Fitting a minibinder to a bacterial non-canonical purine NTP pyrophosphatase

This site asks a binder to cover greasy side chains while satisfying the polar groups around them. On the target, a bacterial non-canonical purine NTP pyrophosphatase, aromatic rings and leucines lie among loop backbone, asparagines and aspartates, which need new partners wherever water is displaced. The binder is a helical minibinder of 91 residues. All structures and binding effects here are computed, and none is measured.

Target sequence: MKIMKYITFATTNQRKINEAKAALADFGITVETKGLEIDEIQSHDPVKIAKFKAAEAFRLTGAPVVITDTSWEFRALNGFPGGYMKDVASWLKPTDFINLLSDYDDKTVSFIESIVYQDENQIKIFSQKYDGLCVNKPRGEGNSIEQVAEFDGFTIAERHDQGGFSHDPKEYVWYQFANWYSKLEK

Starting binder sequence: GRAARSEETREAKLALFERLMEKAERYRERTGPPDPLFPLLRSMFKAFYKIVKRDPDKAPAAAEFLLKILQDPELREIVEEFLAVESEEER

Folding the sequences together gives this model.
Amino acid sequence: MKIMKYITFATTNQRKINEAKAALADFGITVETKGLEIDEIQSHDPVKIAKFKAAEAFRLTGAPVVITDTSWEFRALNGFPGGYMKDVASWLKPTDFINLLSDYDDKTVSFIESIVYQDENQIKIFSQKYDGLCVNKPRGEGNSIEQVAEFDGFTIAERHDQGGFSHDPKEYVWYQFANWYSKLEK
Amino acid sequence: GRAARSEETREAKLALFERLMEKAERYRERTGPPDPLFPLLRSMFKAFYKIVKRDPDKAPAAAEFLLKILQDPELREIVEEFLAVESEEER
Repeated sequence: MKIMKYITFATTNQRKINEAKAALADFGITVETKGLEIDEIQSHDPVKIAKFKAAEAFRLTGAPVVITDTSWEFRALNGFPGGYMKDVASWLKPTDFINLLSDYDDKTVSFIESIVYQDENQIKIFSQKYDGLCVNKPRGEGNSIEQVAEFDGFTIAERHDQGGFSHDPKEYVWYQFANWYSKLEK
Repeated sequence: GRAARSEETREAKLALFERLMEKAERYRERTGPPDPLFPLLRSMFKAFYKIVKRDPDKAPAAAEFLLKILQDPELREIVEEFLAVESEEER
């Protein structure tokens, strides 16, 4: 008799829910969702932010939980802004990001997606980094960083409402999680 | 009036970020291994100086963000080390 597995995904973001469902279907893992008001911290360290978010989600549900979190880096700026992008993007214009890099040849911007699982016994984090380019003209509609961060020829703002990243199966963060979670004992 | 005081406040905040940038450069010149977070903080101060210099209306947001940085004990400790470094003007 095969034990059916599920996760409780603490998010209200429908695109993230759809991605998780699509990725986890091949592993026989059902996605149940829960919208929670989760307190978030700001830190230079995106791992601390992601773990705090998972811990809060676990505290609110009292049960095993999965969350995702996103962070950003500019290579020329030694990891800036890291876990602070939510704050920084709220008051910088798209052109401000372009101007930050004006003195550097390296226009690399990175987007880091993390999945955190937490239960009463452990917290486990998986991450994947995507490298793109900060373009010289904003494109699309979205928040400030989304208009200038280009991956595979399109800014995130141009990709609004579309999944678009190619995934190496060995690195794809949902596959990392799913492979681990499929082997997890109760 | 209020407009003159606002410009003076913006100028003071620009000078703050310039001072932090100078302190970070003096800290880098000292002997001994720097904290692993030093390059990040140096990049932050340089970035915010450029932003505020180009657009002084962003000075309040940049200063508020600095206060958030100081709530992180790891970053606060390094900033306090920066501030302790003697500048050329203090020599």

In the starting model, the binder's second helix lies along the target loop around Leu77 and Phe80, while its third helix covers target Tyr84 and Trp91. Each step makes several substitutions in the working design, the best binder so far, and is compared with it. Substitutions always refer to the binder.

Q: If the binder carried Leu37Tyr/Ala62Trp/Asp72Thr, would its predicted binding get stronger?

A: No, it is predicted to weaken greatly, so the starting design stays. Binder Leu37 originally rests against target His44, loop residue Asp72 hydrogen-bonds to that histidine, and Ala62 meets target Trp91. The variant cannot be placed reliably, so crowding by the new rings is only a possibility.

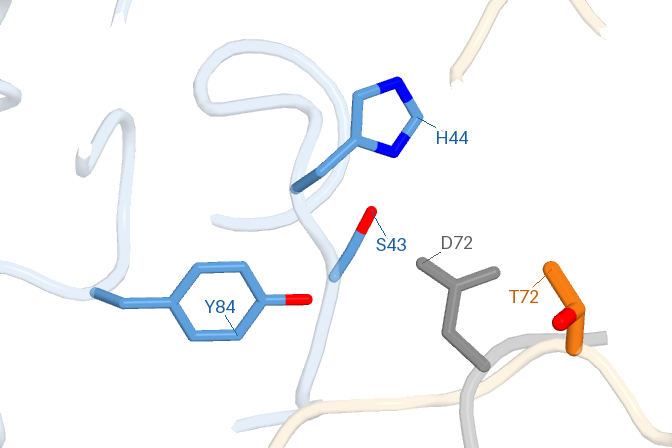
Asp72Thr near target His44 and Tyr84, with the old side chain gray, the new one orange and target residues blue. Throughout, dashed lines are the polar contacts of just the one model drawn; some don't hold up in repeat predictions, and the text doesn't count them.

Q: Where does Lys50Met/Ala62Gln/Phe65Arg belong: stronger binder, weaker binder, or no change?

A: A much weaker binder, by prediction, and it is dropped. Methionine cannot reproduce binder Lys50's salt bridge to target Asp103 or its hydrogen bond to the Asn99 backbone. Arginine brings charge where binder Phe65 covered target Tyr84, Asp87, Val88 and Trp91, and glutamine adds polar bulk beside Trp91. Any of these could hurt, but no dependable pose emerges.

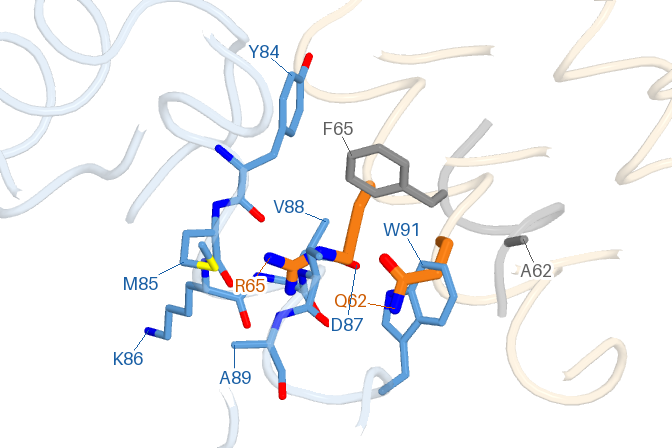
Phe65Arg and Ala62Gln, laid onto the earlier design's pose, near target Tyr84, Asp87, Val88 and Trp91.

Q: Supposing the working design acquires Pro39Asn/Ala47Leu/Ala61Trp, which way does binding move?

A: Far downward, the prediction says. Binder Leu47 reaches target Leu77, Phe80 and Leu100, where alanine only grazed Leu100. Binder positions 39 and 61 keep their target partners, Asn78 and Trp91, but binder Phe48 and Ala62 lose Trp91. The bulky new tryptophan may displace its neighbors from that ring.

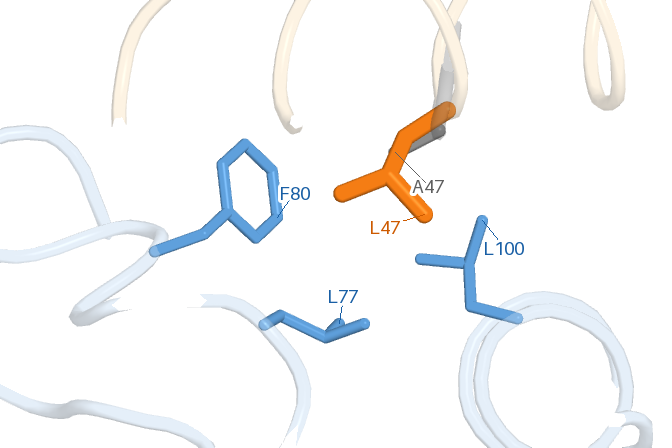
Ala47Leu with target Leu77, Phe80 and Leu100.

Q: Does Leu40Ala/Phe48Tyr/Lys58Ser do anything to binding at all?

A: Yes, it sharply weakens predicted binding. It trims the leucine lying on target His44 and Phe80, adds a hydroxyl to the ring touching target Phe80 and Trp91, and removes the lysine paired with target Asp96. Lost packing is a plausible cause, though the variant's placement is too uncertain to tell.

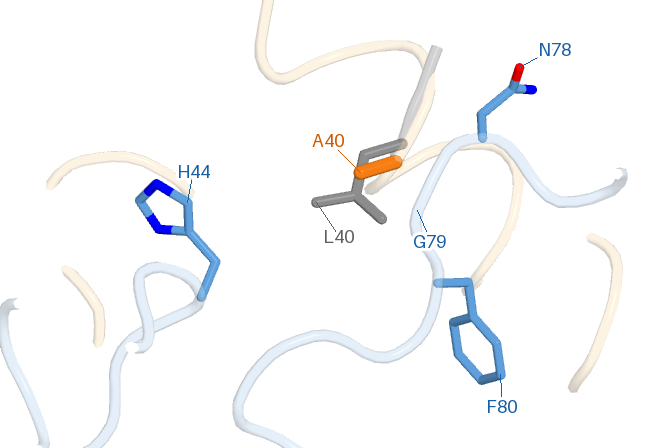
Leu40Ala with target His44, Gly79 and Phe80.

Q: If the binder carried Pro39Asp/Leu40Tyr/Lys58Tyr, would it hold the target more tightly?

A: Yes, predicted binding gets stronger, and this becomes the working design. On the second helix, Tyr40 keeps leucine's contacts with target His44 and Phe80, adds Gly79 and Pro81, and hydrogen-bonds to the Pro81 backbone. Binder Asp39 still touches target Asn78. On the third helix, Tyr58 stays against target Trp91, trades a salt bridge with Asp96 for a hydrogen bond, and removes a positive charge near target Lys93. Both tyrosines seem to suit this mixed surface by offering a ring with a polar tip, though neither is tested alone.

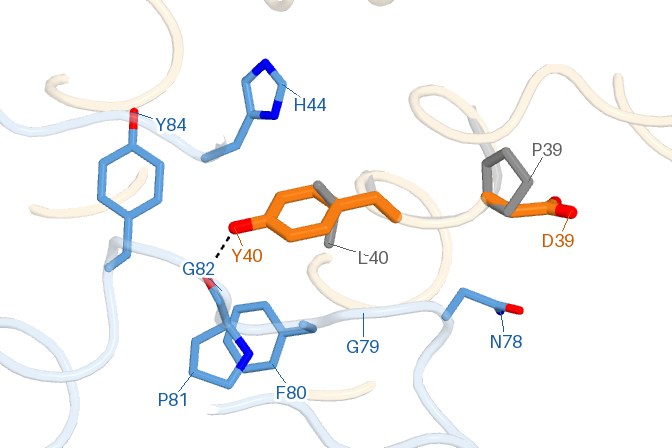
Leu40Tyr and Pro39Asp with target His44, Asn78, Phe80 and Pro81.

Q: Which bin fits Met44Arg/Ala62Met/Asp72Gln: stronger, weaker, or unchanged?

A: Far weaker, as computed. Binder Met44 lies on target Phe80, whereas binder Ala62 and Asp72 now only brush the target. Burying arginine's charge in that hydrophobic patch may be costly, but there is no trustworthy model of the new contacts.

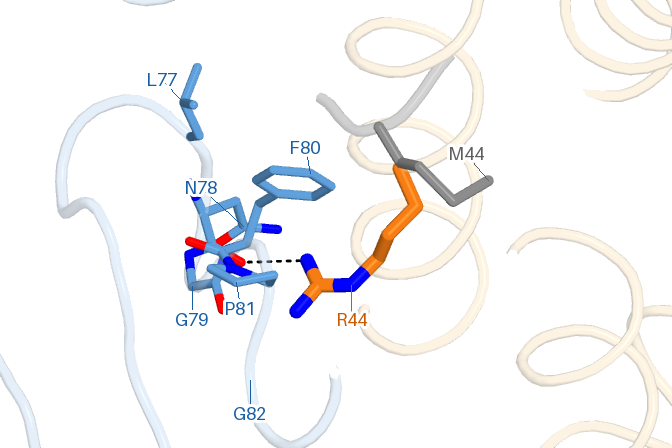
Met44Arg beside the target loop from Leu77 to Gly82.

Q: Should the working design acquire Phe48Met/Ala62Asp/Glu74Gly, in which direction would binding go?

A: Downward, according to the prediction. Binder Met48 keeps target Trp91 but gives up Phe80, binder Asp62 finds no lasting partner, and glycine removes the fourth helix's hydrogen bond to target His44. Binder Ser43 and Lys50 also lose hydrogen bonds to target Asn78 and Ser102. New packing elsewhere on the second helix apparently fails to compensate.

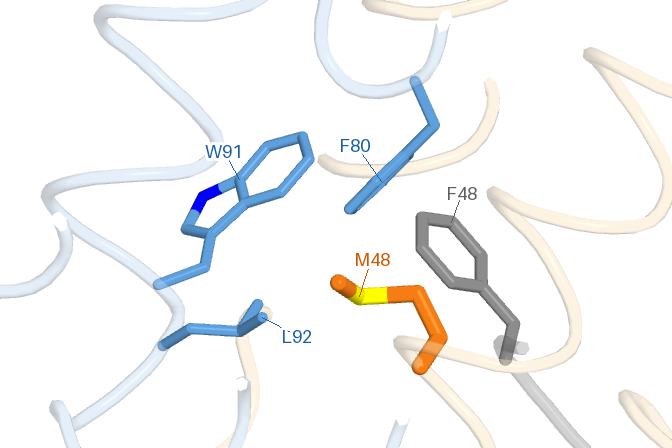
Phe48Met with target Phe80, Trp91 and Leu92.

Q: Does Asp39Thr/Tyr58His/Ala61Met have any effect on binding?

A: Yes, it is predicted to weaken it. Binder His58 retains a hydrogen bond to target Asp96 but rests on Leu92 instead of Trp91. Binder Thr39 and Met61 keep the existing contacts with target Asn78 and Trp91. The smaller ring at position 58 may cover this surface less well.

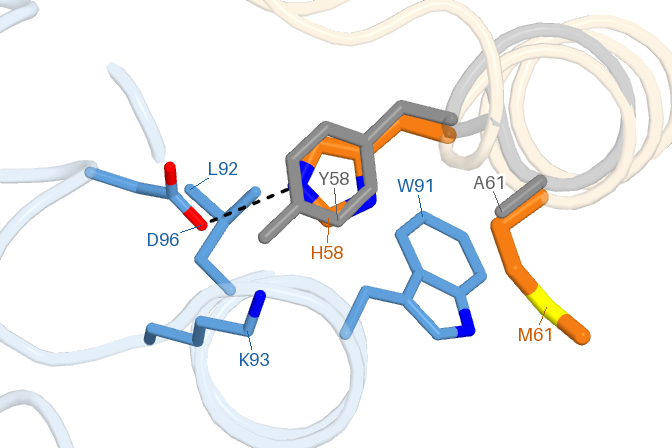
Tyr58His and Ala61Met with target Trp91, Leu92 and Asp96.

Q: If the binder carried Leu37Ile/Asp39Thr/Tyr58Ile, would binding strengthen?

A: No, it is expected to weaken instead. Binder Ile37 and Thr39 still meet target His44 and Asn78. Binder Ile58 keeps target Trp91 but loses Asp96, the reverse of histidine's pattern. This suggests that position 58 benefits from engaging both, although Asp39Thr appears in both steps and could share the blame.

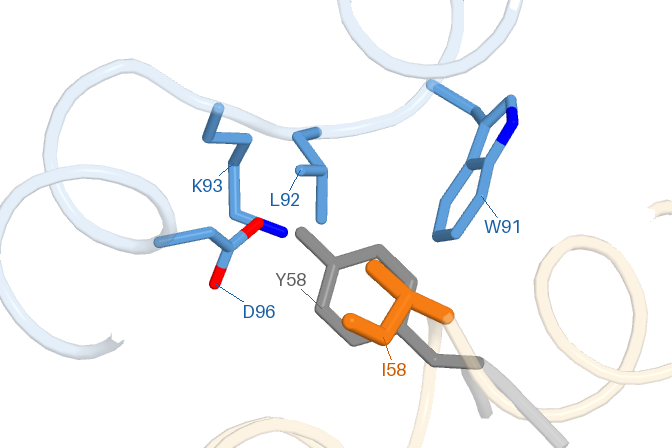
Tyr58Ile with target Trp91 and Asp96.

Q: How does Arg42Lys/Ser43Ala/Ala47Glu sort: stronger binder, weaker binder, or no change?

A: A much weaker binder in the prediction. Alanine forfeits binder Ser43's hydrogen bonds to target Asn78 and the Leu77 backbone, while binder Glu47 sets an acidic side chain against target Leu77 and Leu100. Both look unfavorable, and binder Lys50 also loses its hydrogen bonds to target Asn99 and Ser102. Binder position 42 had little contact to lose.

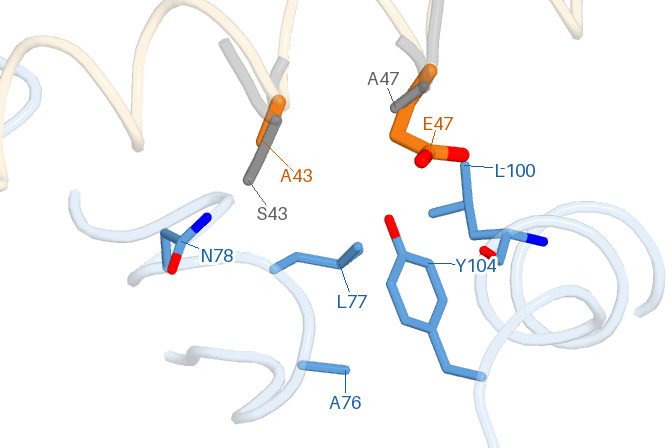
Ser43Ala and Ala47Glu with target Leu77, Asn78 and Leu100.

Q: With Tyr40Ser/Lys68Leu/Asp72Ser in the working design, which way would binding move?

A: Steeply downward, as modelled. Binder Ser40 only skims target Asn78, abandoning tyrosine's broad contact with the loop and its backbone hydrogen bond. Binder Leu68 touches target Tyr84 and Asp87 but cannot keep the salt bridge to the latter. A new hydrogen bond from binder Ser72 to the target's Gln42 backbone seems poor compensation.

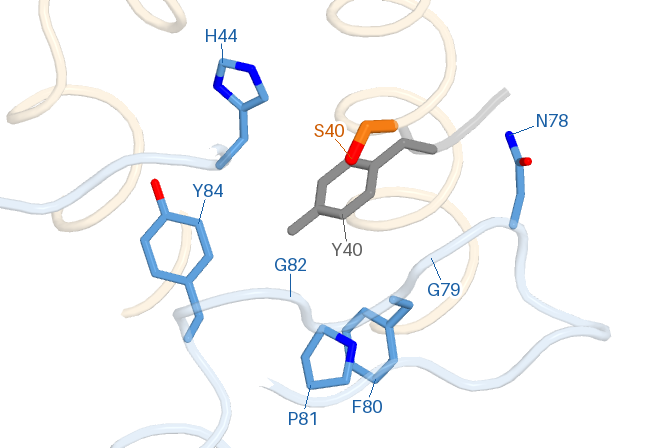
Tyr40Ser with target His44, Asn78, Phe80 and Pro81.

Q: Does Tyr58Arg/Ala62Tyr/Leu75Ser change binding at all?

A: Yes, computed binding weakens. Binder Arg58 forms a salt bridge with target Asp96 but leaves Trp91 and approaches the like-charged Lys93. Binder Tyr62 reaches target Leu92 and hydrogen-bonds to Asp96, while binder Ser75 loses leucine's contact with target His44. Repulsion and lost packing may outweigh the new polar bonds.

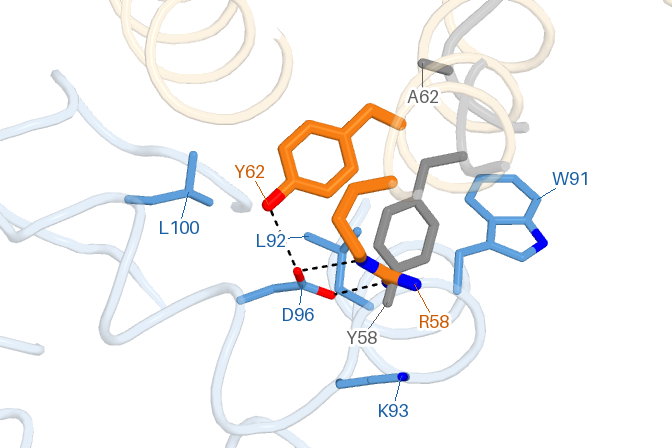
Tyr58Arg and Ala62Tyr with target Trp91, Lys93 and Asp96.

Q: If the binder carried Leu37Tyr/Ser43Thr/Tyr58Trp, would it bind more strongly?

A: No, a large weakening is predicted. Binder Thr43 still touches target Leu77 but makes neither of serine's hydrogen bonds, perhaps because its extra methyl misaligns the hydroxyl. Binder Trp58 covers target Trp91 and Leu92 without bonding to Asp96, and binder Tyr37 stays on target His44. The hydrogen bonds from binder Lys50 disappear as well.

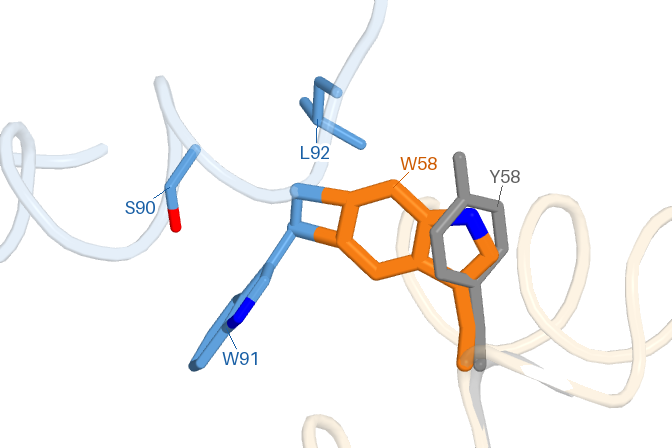
Tyr58Trp, with the old binder laid onto the new pose, near target Ser90, Trp91 and Leu92.

Q: Where does Phe38His/Ala47Val/Ile69Val belong: stronger, weaker, or unchanged?

A: Stronger, by prediction, and it becomes the working design. Binder Val47 nestles against target Leu77, Phe80 and Leu100, a patch alanine scarcely reached. Binder position 38 has no persistent target contact before or after, and Val69 keeps isoleucine's contact with target Tyr84. Binder Lys50 gains target Leu100, while binder Phe48 loses target Phe80 and Trp91. Filling the patch is the likeliest benefit, but it is not isolated. Leucine reached the same residues in a variant that fared far worse, so its size or its accompanying substitutions may explain the difference.

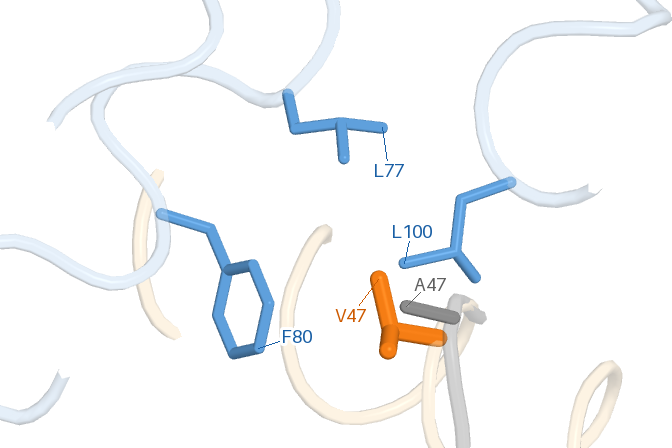
Ala47Val with target Leu77, Phe80 and Leu100.

Q: Supposing the working design takes on Tyr40Phe/Ser43Tyr/Tyr58Trp, where does binding go?

A: Predicted binding falls a long way. Binder Phe40 preserves the packing but lacks the hydroxyl for the target's Pro81 backbone. Binder Tyr43 hydrogen-bonds to target Tyr104 in place of Leu77 and Asn78, and binder Trp58 loses target Asp96. Aromatic bulk apparently cannot replace these well-placed hydrogen bonds.

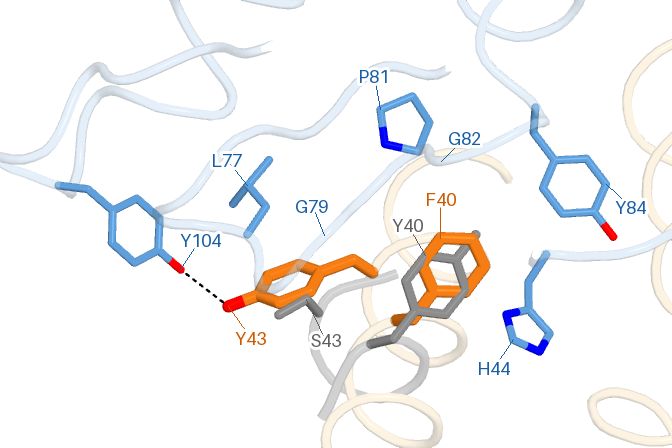
Tyr40Phe and Ser43Tyr with target His44, Leu77, Pro81 and Tyr104.

Q: Does Asp39Glu/Arg54Glu/Phe65Pro do anything to binding?

A: Yes, it greatly weakens modelled binding, and the working design stands. Binder Pro65 retains target Trp91 but loses Tyr84, Asp87 and Val88, and proline may also distort the third helix. Binder Glu54 hardly reaches target Asn99, where arginine rested, while binder Glu39 stays on target Asn78. Binder Lys50 and Tyr58 lose their hydrogen bonds too.

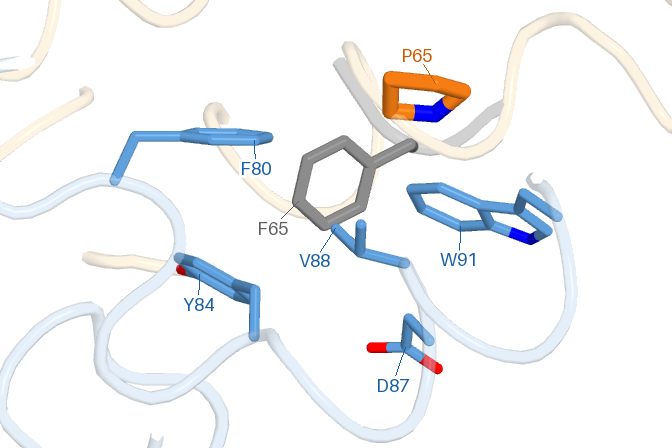
Phe65Pro with target Tyr84, Asp87, Val88 and Trp91.

The best design overall combines Pro39Asp/Leu40Tyr/Lys58Tyr with Phe38His/Ala47Val/Ile69Val. It is predicted to bind far better than the start, and its interface is modelled with confidence.

Final binder sequence: GRAARSEETREAKLALFERLMEKAERYRERTGPPDPLHDYLRSMFKVFYKIVKRDPDYAPAAAEFLLKVLQDPELREIVEEFLAVESEEER

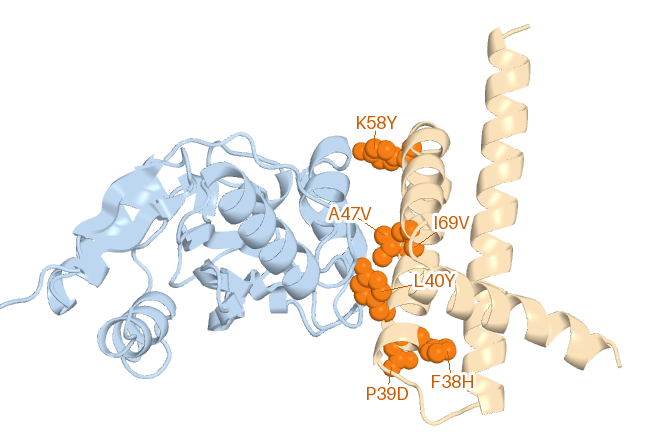
The final complex, with the target pale blue, the binder pale orange and side chains that differ from the start as orange spheres.

The predictions favor hydrophobic coverage edged with well-placed hydrogen bonds, although grouped substitutions make each preference an inference. On the binder's second helix, they favor tyrosine at 40 to cover target His44 and Phe80 and bond to the Pro81 backbone, serine at 43 for target Leu77 and Asn78, and methionine at 44 and valine at 47 for the patch around target Phe80. Lysine at 50 ties in target Asn99, Ser102 and Asp103. On the third helix, they favor tyrosine at 58 to span target Trp91 and Asp96, alanines at 61 and 62 beside that tryptophan, phenylalanine at 65 across target Tyr84, Val88 and Trp91, and lysine at 68 opposite target Asp87.

The predictions disfavor variants that put charge at binder positions 44, 47 or 65, shrink position 40, replace Ser43 or Tyr58, enlarge the alanines beside target Trp91, or bring proline into position 65.